Mutating a minibinder against a ketosteroid isomerase-like protein

The starting design is an 84-residue, three-helix minibinder that lies against a ketosteroid isomerase-like protein from Arcicella. Every structure here is a computed model, and every binding outcome is a prediction drawn from such models, not a measurement.

Target: MKTLLILGTILLGTITMSQAQTDDEAKVAAAVETFRKAVVDADKATLEKILDDDLSYGHSGGSLEGKAHLIETLMNGDSDFKTMDLTEQTIKIFGNTAIVRHKLYAETNNRNVPATVKLGILLVFQKTKKEWKLIARQAVKI

Starting binder: SMSDRLPTPKDKKELIKLLKELIKKIESDLKDPDFPKHKRKRFKELLKIAKKVLKKVKKSGDPKEIKKLRDMFYELFNEVYDFY

Predicted starting complex, target first:
């Protein structure tokens, strides 16, 4: 009776921890897709929700910008992603922090000038009030 | 892709406009006292290149040459604005 009870408690705790990790990975993957789509669609309302107010957004040439400026450039067409394909994505959960890496291939129309780009991306998400928000992004050319 | 087509006379006019806008952007950055010191030498070089490309585009009637000059514009444009 006691041995069976102890074994059942350990098994249940293990399953709960594994499901919590898997759930967070799924939520972060969904947040990445939400951000990808919001950038392509220039969806201001979604960007306001998914981006942390203290976002550090790093460009491949070394400049940095914050949330408000990033949204402004997407709204006015200075930054314009027509397509965005994400491949080779990895997600690692560290409690309330997530590290995401992927390759990004895009057709763009920045300032009405068509181009294509290939980037390696680092994203950092932080869970706040059960929601994963983007706190940092860095791109490099590949 | 639209980048594979040979430029039309309308495309040449648009390229001239874009190069003039790029030159103004570089000049504005170089006059800004807050513009990063470590970028100034490179941006002076980019300004010289952009002015040379503009001069060549204005003189050219050859769509194949205009296409090559447009490719040079894209490289300058992406370096100046750092879009990504």
């Amino acid at each position: 009776m006691k041995t069976l009870l102890i074994l059942g408690t350990i098994l249940l705790g293990t399953i709960t921890m594994s499901q919590a990790q898997t759930d967070d990975e799924a939520k972060v993957a969904a947040a990445v897709e939400t951000f990808r789509k919001a950038v392509v669609d220039a969806d201001k309302a979604t960007l306001e929700k998914i981006l942390d107010d203290d976002l550090s957004y790093g460009h491949s040439g070394g400049s940095l910008e914050g949330k408000a400026h990033l949204i402004e450039t997407l709204m006015n067409g200075d930054s314009d992603f027509k397509t965005m394909d994400l491949t080779e994505q990895t997600i690692k959960i560290f409690g309330n922090t997530a590290i995401v890496r992927h390759k990004l291939y895009a057709e763009t129309n920045n300032r009405n000038v068509p181009a294509t780009v290939k980037l390696g991306i680092l994203l950092v998400f932080q869970k706040t009030k059960k929601e994963w928000k983007l706190i940092a992004r860095q791109a490099v050319k590949i | 892709s639209m980048s594979d087509r040979l430029p039309t006379p309308k495309d040449k006019k648009e390229l001239i406009k874009l190069l003039k806008e790029l030159i103004k952007k570089i000049e504005s950055d170089l006059k800004d006292p807050d513009f990063p010191k470590h970028k100034r030498k490179r941006f002076k070089e980019l300004l010289k290149i952009a002015k040379k490309v503009l001069k060549k585009v204005k003189k050219s009637g050859d769509p194949k040459e205009i296409k090559k000059l447009r490719d040079m514009f894209y490289e300058l444009f992406n370096e100046v604005y750092d879009f990504y």

The binder's L18, in the first helix, and F73, Y74 and F77, in the third, gather around target V113, while binder Y81 hydrogen-bonds to target R111. The binder's tail, D82 to Y84, reaches the target's H59 to S63 stretch. Each step mutates the best design so far, the incumbent. All mutations are in the binder.

Step 1 makes K25G and Y84T. K25 has no steady target contact, whereas Y84 rests against target F81, T108, V117 and L119 and hydrogen-bonds to T108 and N110. Benchmarked against the starting design, the variant ranks higher for predicted binding and becomes the incumbent. T84 gives up most of those contacts but hydrogen-bonds to target S60, and binder F83 gains a backbone bond to target S79. A smaller end residue may let the tail settle better, though K25G could contribute.

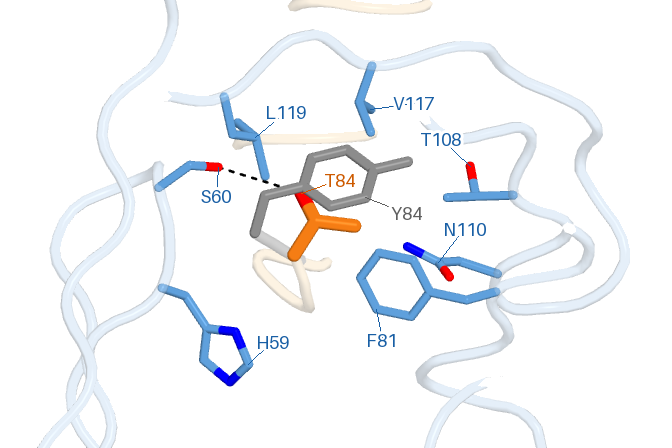
Y84T near target S60, F81 and N110, with the old side chain gray, the new one orange and target residues blue. Here and below, any dashes link polar atoms that lie close in one sampled model; only those that persist from model to model count as bonds in the text.

Step 2 tries E21K and K68E, at helix positions without steady target contacts. The model expects binding to hold, so the incumbent stays. K21 hydrogen-bonds to the backbone of target R111, to no evident benefit.

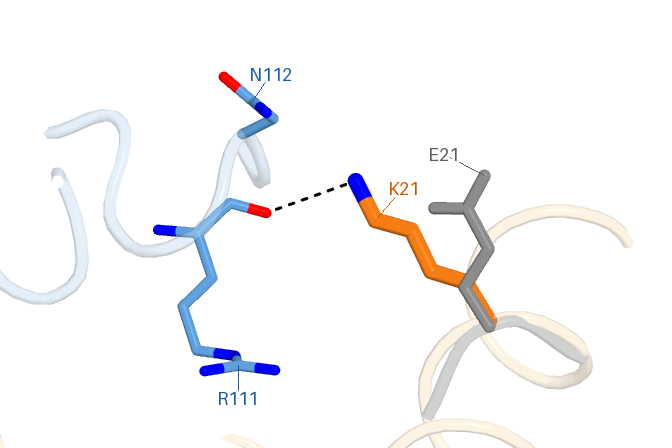
E21K near target R111 and N112.

Step 3 pairs K68E with K58E, in the second helix and also clear of the target. In the model, these reversals appear to leave binding unaffected, and neither is kept. Both glutamates remain out of contact, which probably explains the tolerance.

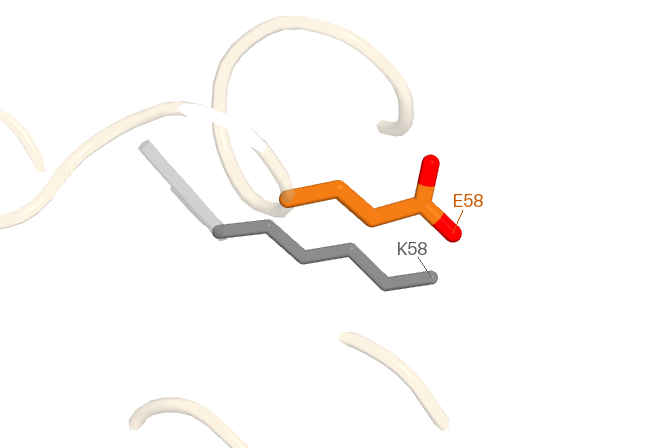
K58E, with no target residue close enough to be drawn.

Step 4 makes D82M and T84N. D82 hydrogen-bonds to the target backbone from G61 to S63 and to the S63 side chain, while T84 bonds to target H59, S60 and R137. The variant is predicted to perform far worse than the incumbent. The model cannot place it reliably. Methionine cannot reproduce the aspartate's bonds, but either mutation could be responsible.

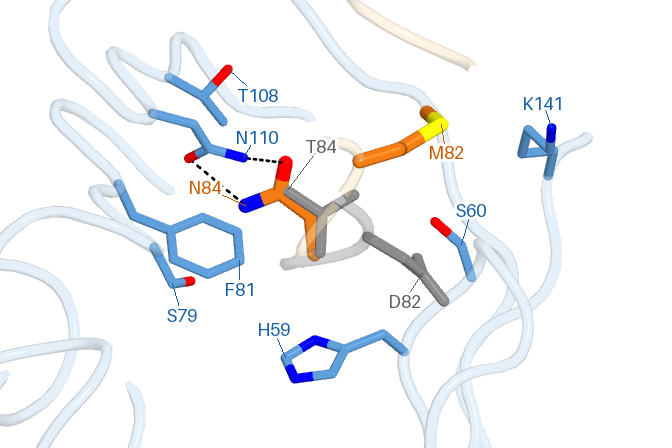
T84N and D82M near target H59, S60, F81 and N110.

Step 5 combines D82T, at the same bonded aspartate, with M2Y, where the methionine only grazes target P114 to T116. Against the incumbent, it ranks far lower for predicted binding. No dependable binding mode emerges, and losing the carboxylate is a plausible but unisolated cause.

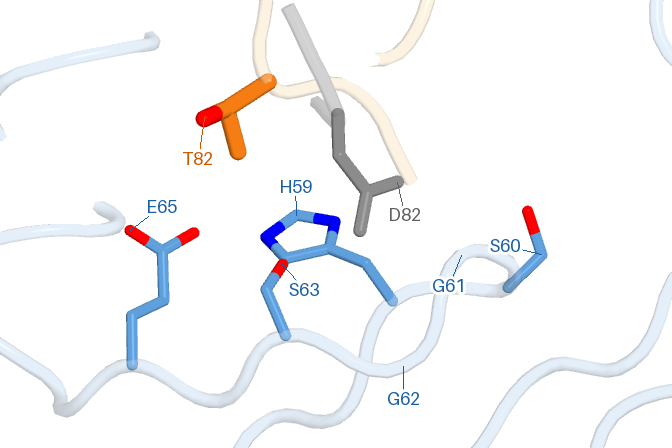
D82T near target G61, G62 and S63.

Step 6 tries L18M, where the leucine touches target V113, and D82E, beside target G61 to S63. The model expects binding to fall sharply. The binder's position becomes uncertain. Glutamate keeps the charge, but its extra carbon may carry it past the backbone groups that aspartate meets.

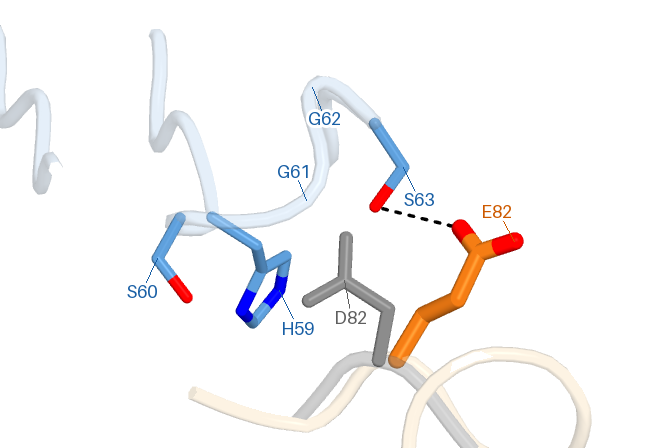
D82E near target G61, G62 and S63.

Step 7 makes F77L and Y81L in the third helix. F77 lies against target N110 and V113, and Y81 against R111. As modeled, the pair appears to impair binding severely. There is no trustworthy complex to inspect, though leucines may offer this target loop too little surface compared with rings.

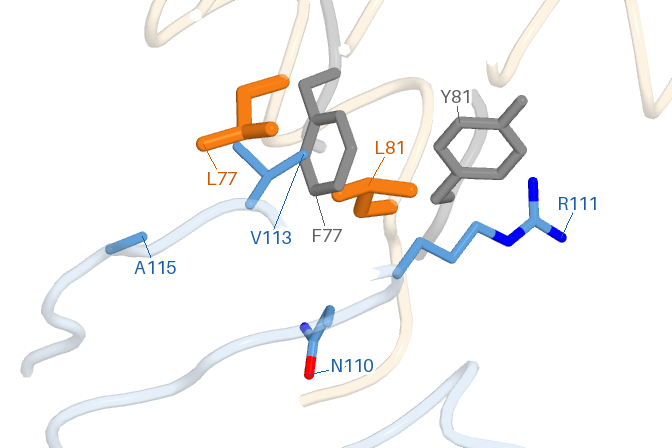
Y81L and F77L near target N110, R111 and V113.

Step 8 makes F77Y, beside target N110 and V113, and T84Y, replacing the threonine bonded to target S60. The variant's predicted performance is far worse than the incumbent's. Y77 adds a bond to the target's N110 backbone and Y84 recovers most of its original contacts, but binder F83 loses its hold on target T73 and its bond to S79. This echoes step 1 in suggesting that a bulky end residue unsettles its neighbor, although F77Y may share the blame.

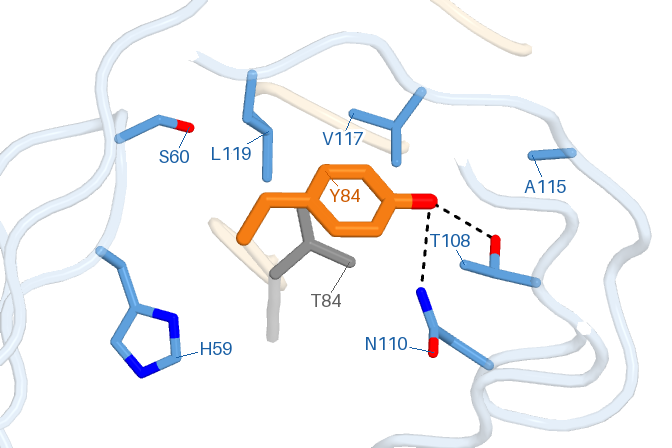
T84Y near target T108, N110, V117 and L119.

Step 9 tries F73E and D82A, replacing a ring against target V113 and the aspartate bonded to G61 to S63. The variant ranks far below the incumbent for predicted binding. The binder shifts: E73 forms a salt bridge with target R111, A82 only brushes the target, and binder E21 comes near the like-charged target D78. The new bridge seemingly cannot repay the lost anchoring.

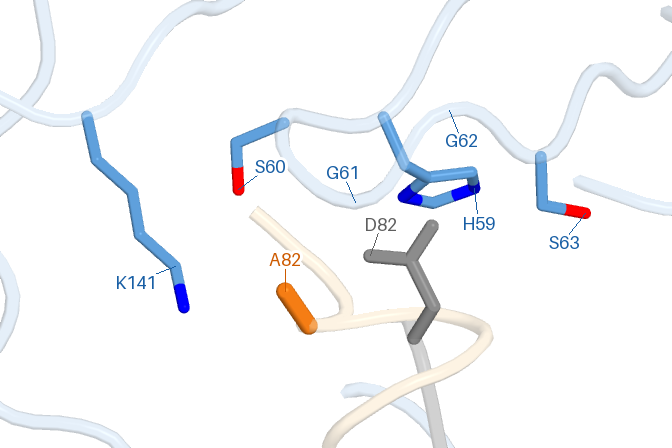
D82A near target S60, G61 and S63.

Step 10 makes E45K, away from the interface, and Y74F. Y74 touches target A115 and hydrogen-bonds to the P114 backbone. The model expects binding to rise, and this variant becomes the incumbent. F74 sits against target V113 and P114, a nonpolar patch that may suit a ring without a hydroxyl. Binder L22 replaces L18 and F73 at target V113, L18 moves to target N112, and binder D29 gains a salt bridge with target R111. This repacking may explain the gain, though E45K's share is unknown.

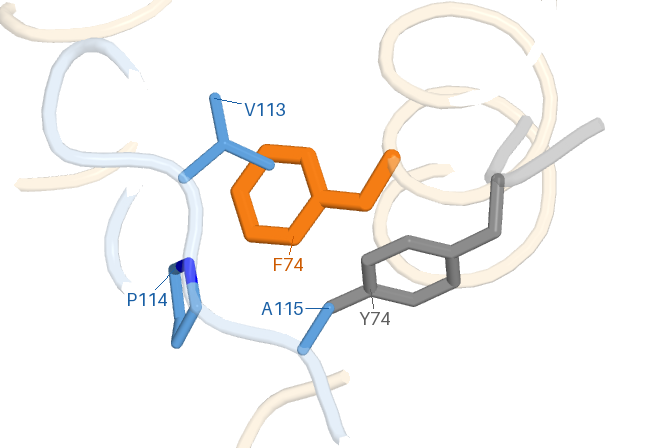
Y74F near target V113, P114 and A115.

Step 11 tries L18R and D29M, at the first-helix residues now meeting target N112 and R111, respectively. In the model, they appear to weaken binding greatly. R18 bonds to the target's R111 backbone, but the salt bridge goes and binder L22 leaves target V113. Trading an acid for a base near the target's arginine is probably unfavorable.

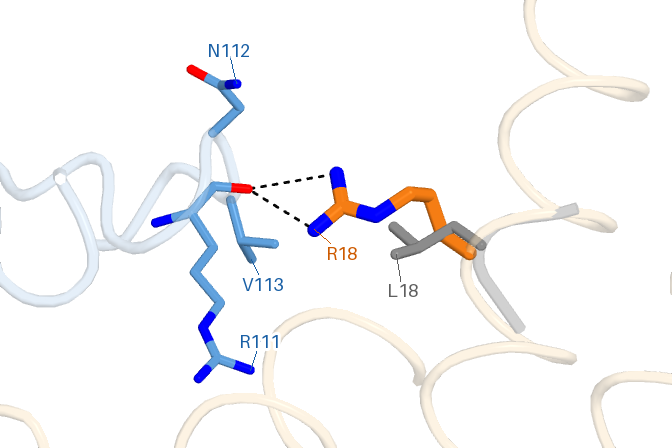
L18R near target R111, N112 and V113, with the old binder laid onto the new pose.

Step 12 makes K39M, where the lysine skims target S63, and D82I, removing the aspartate bonded to G61 to S63. The variant is predicted to perform on par with the incumbent, which stays. I82 nestles against target S60 and G61, and binder N78 gains contacts with target P114 and A115, while binder F83 loses several. Packing may compensate for the missing bonds, so aspartate is not indispensable in every setting.

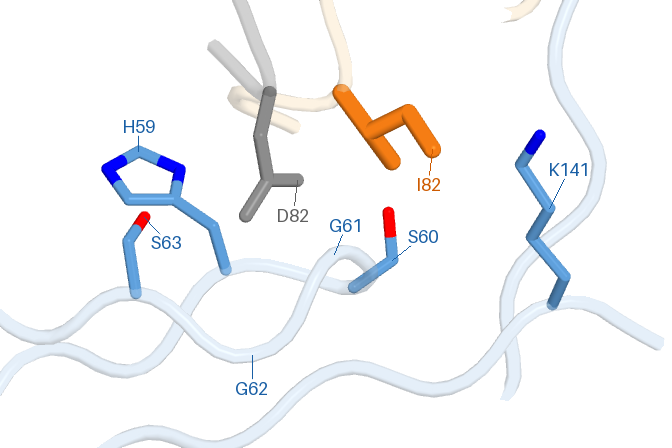
D82I near target S60, G61 and S63.

Step 13 tries D29N, at the salt bridge to target R111, and K39R, at the fringe near target S63. Compared with the incumbent, it ranks far lower for predicted binding. Neither new residue holds a contact, and binder L18, L22 and F74 lose the partners N112, V113 and P114 on the target. Since asparagine nearly matches aspartate in shape, the charge probably matters.

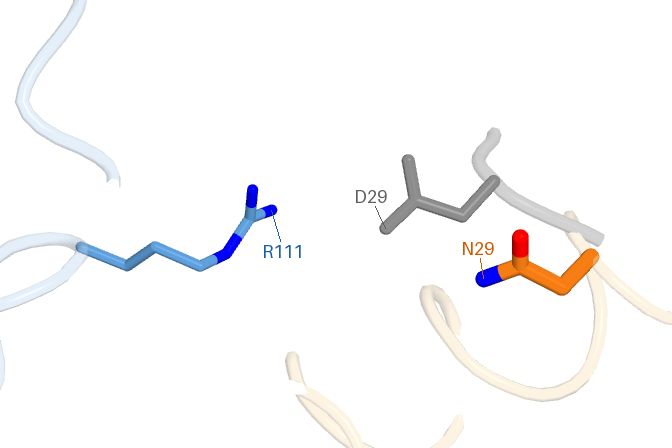
D29N near target R111.

Step 14 makes F74G and F83Y. F74 covers target V113 and P114, and F83 lies among target D78, S79, N110 and R111. The model expects binding to drop steeply. Y83 keeps those neighbors, but G74 makes only faint contact and the binder's D29 bridge disappears. Removing the ring at 74 looks the likelier cause, and glycine also tends to loosen helices.

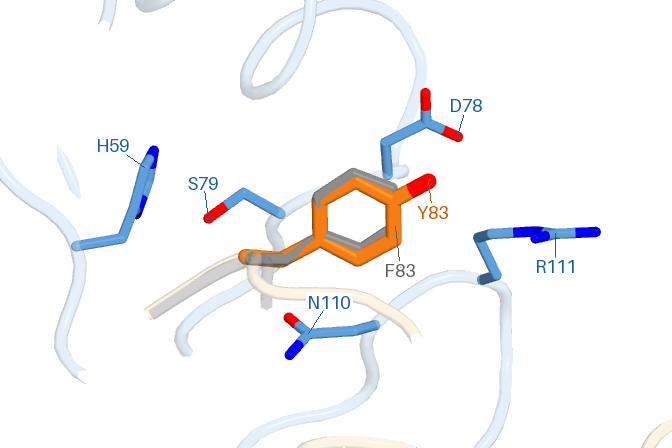
F83Y near target D78, S79, N110 and R111.

Step 15 tries D29E and F83I, changing the two residues that reach target R111 from the first helix and the tail. The modeled pair appears to impair binding badly. E29 makes no bridge despite its charge, and I83 leaves target D78 and R111 for H59 and T73. Length may matter at 29, and a flat ring at 83.

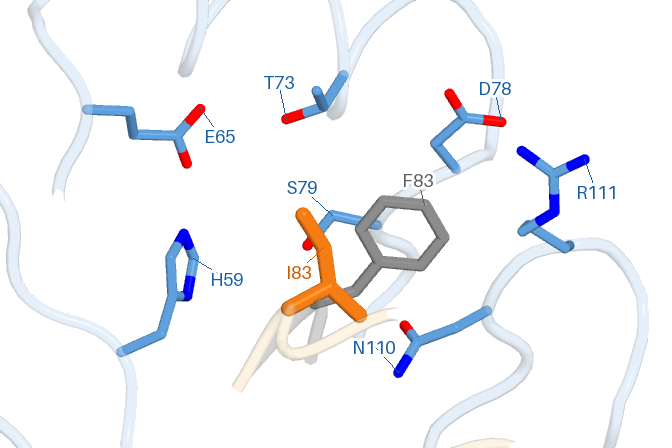
F83I near target H59, T73, D78 and R111.

Step 16 makes S1L, at the uncontacted N terminus, and F83Y, at the ring among target D78, S79, N110 and R111. The variant is predicted to perform worse than the incumbent. L1 touches target E107, while Y83 keeps S79 but swings toward target H59, H69 and T73. The hydroxyl may fit the original site poorly, although the ring stayed there in step 14.

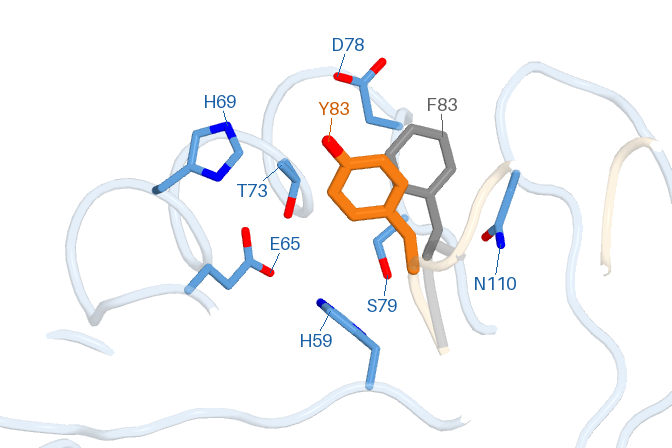
F83Y near target H59, H69, T73 and S79.

Step 17 tries Y81F and F83H. Both original rings touch target R111, and Y81 also hydrogen-bonds to it. The variant ranks far beneath the incumbent for predicted binding. The model finds no convincing placement, perhaps because the hydroxyl is gone and histidine is smaller and more polar than phenylalanine.

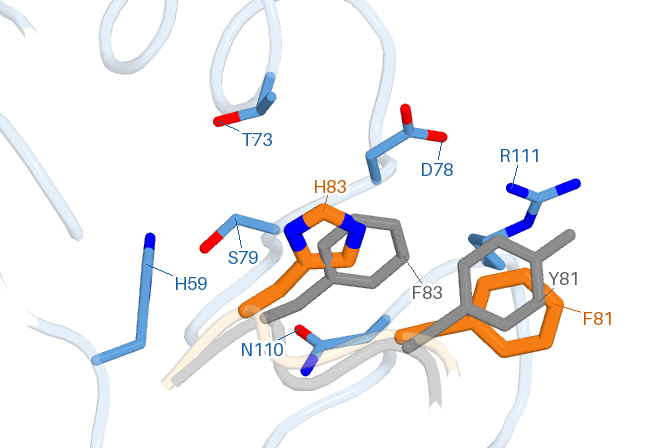
F83H and Y81F near target D78, S79, N110 and R111.

Step 18 combines D29N and D82E, altering the aspartates bonded to target R111 and to G61 to S63. The model expects binding to fall heavily. The complex is too uncertain to read, but both mutations also featured in earlier large losses, suggesting that chemical resemblance is not enough here.

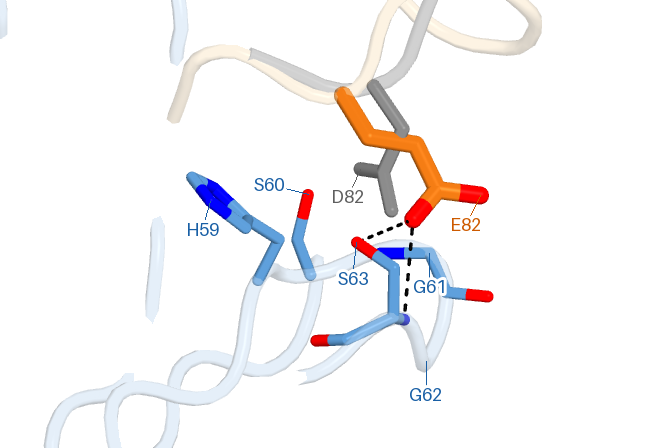
D82E near target H59, G61 and S63.

Step 19 makes V57M, away from the interface, and T84D. T84 touches target F81 and bonds through its backbone to target H59 and R137. In the model, the pair appears to enhance binding, and it becomes the incumbent. D84 hydrogen-bonds to target N110 and keeps the R137 bond. A short acid may suit this polar spot near an arginine, though V57M's effect is not separated.

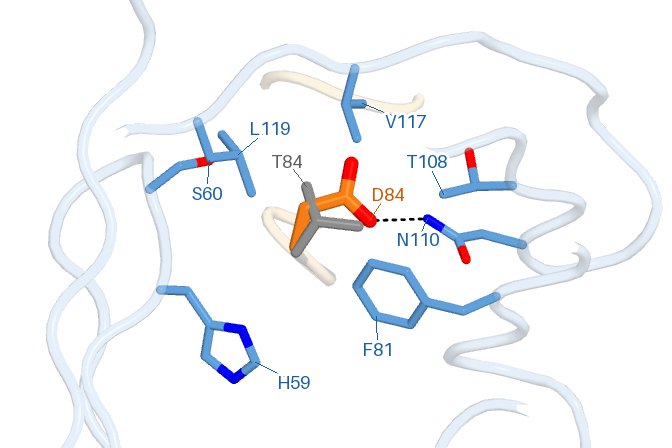
T84D near target H59, S60, F81 and N110.

This variant is the best overall, with a confidently modeled interface and predicted binding far better than the start. It carries K25G, E45K, V57M, Y74F and Y84D.

Final binder: SMSDRLPTPKDKKELIKLLKELIKGIESDLKDPDFPKHKRKRFKKLLKIAKKVLKKMKKSGDPKEIKKLRDMFFELFNEVYDFD

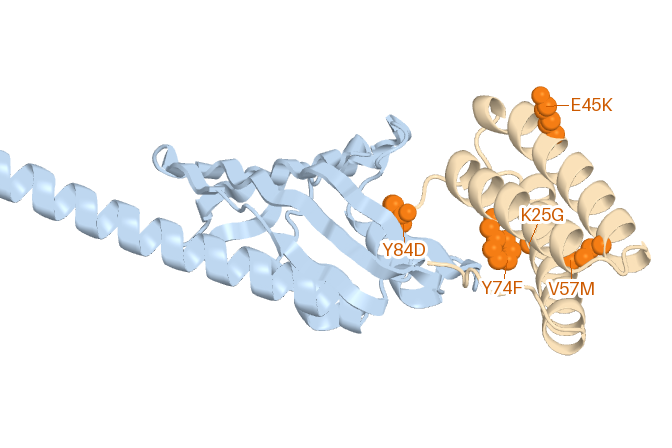
The final complex, with the target pale blue, the binder pale orange and side chains that differ from the start as orange spheres.

Because mutations came in pairs, preferences at single positions remain inferences. Along the target's N110 to P114 stretch, the predictions favor nonpolar binder side chains, namely L18, L22, F74 and F77, with aspartate at 29 and tyrosine at 81 holding target R111. In the binder's tail, they favor aspartate at 82 against target G61 to S63, with isoleucine tolerated in one setting, phenylalanine at 83 between target D78 and R111, and a small polar residue at 84, preferably aspartate, near target N110 and R137. They argue against shrinking the interface rings, lengthening the aspartates at 29 and 82, neutralizing 29, or putting tyrosine at 83 or 84. Extra contacts alone do not earn better predicted binding, particularly when neighboring residues lose theirs.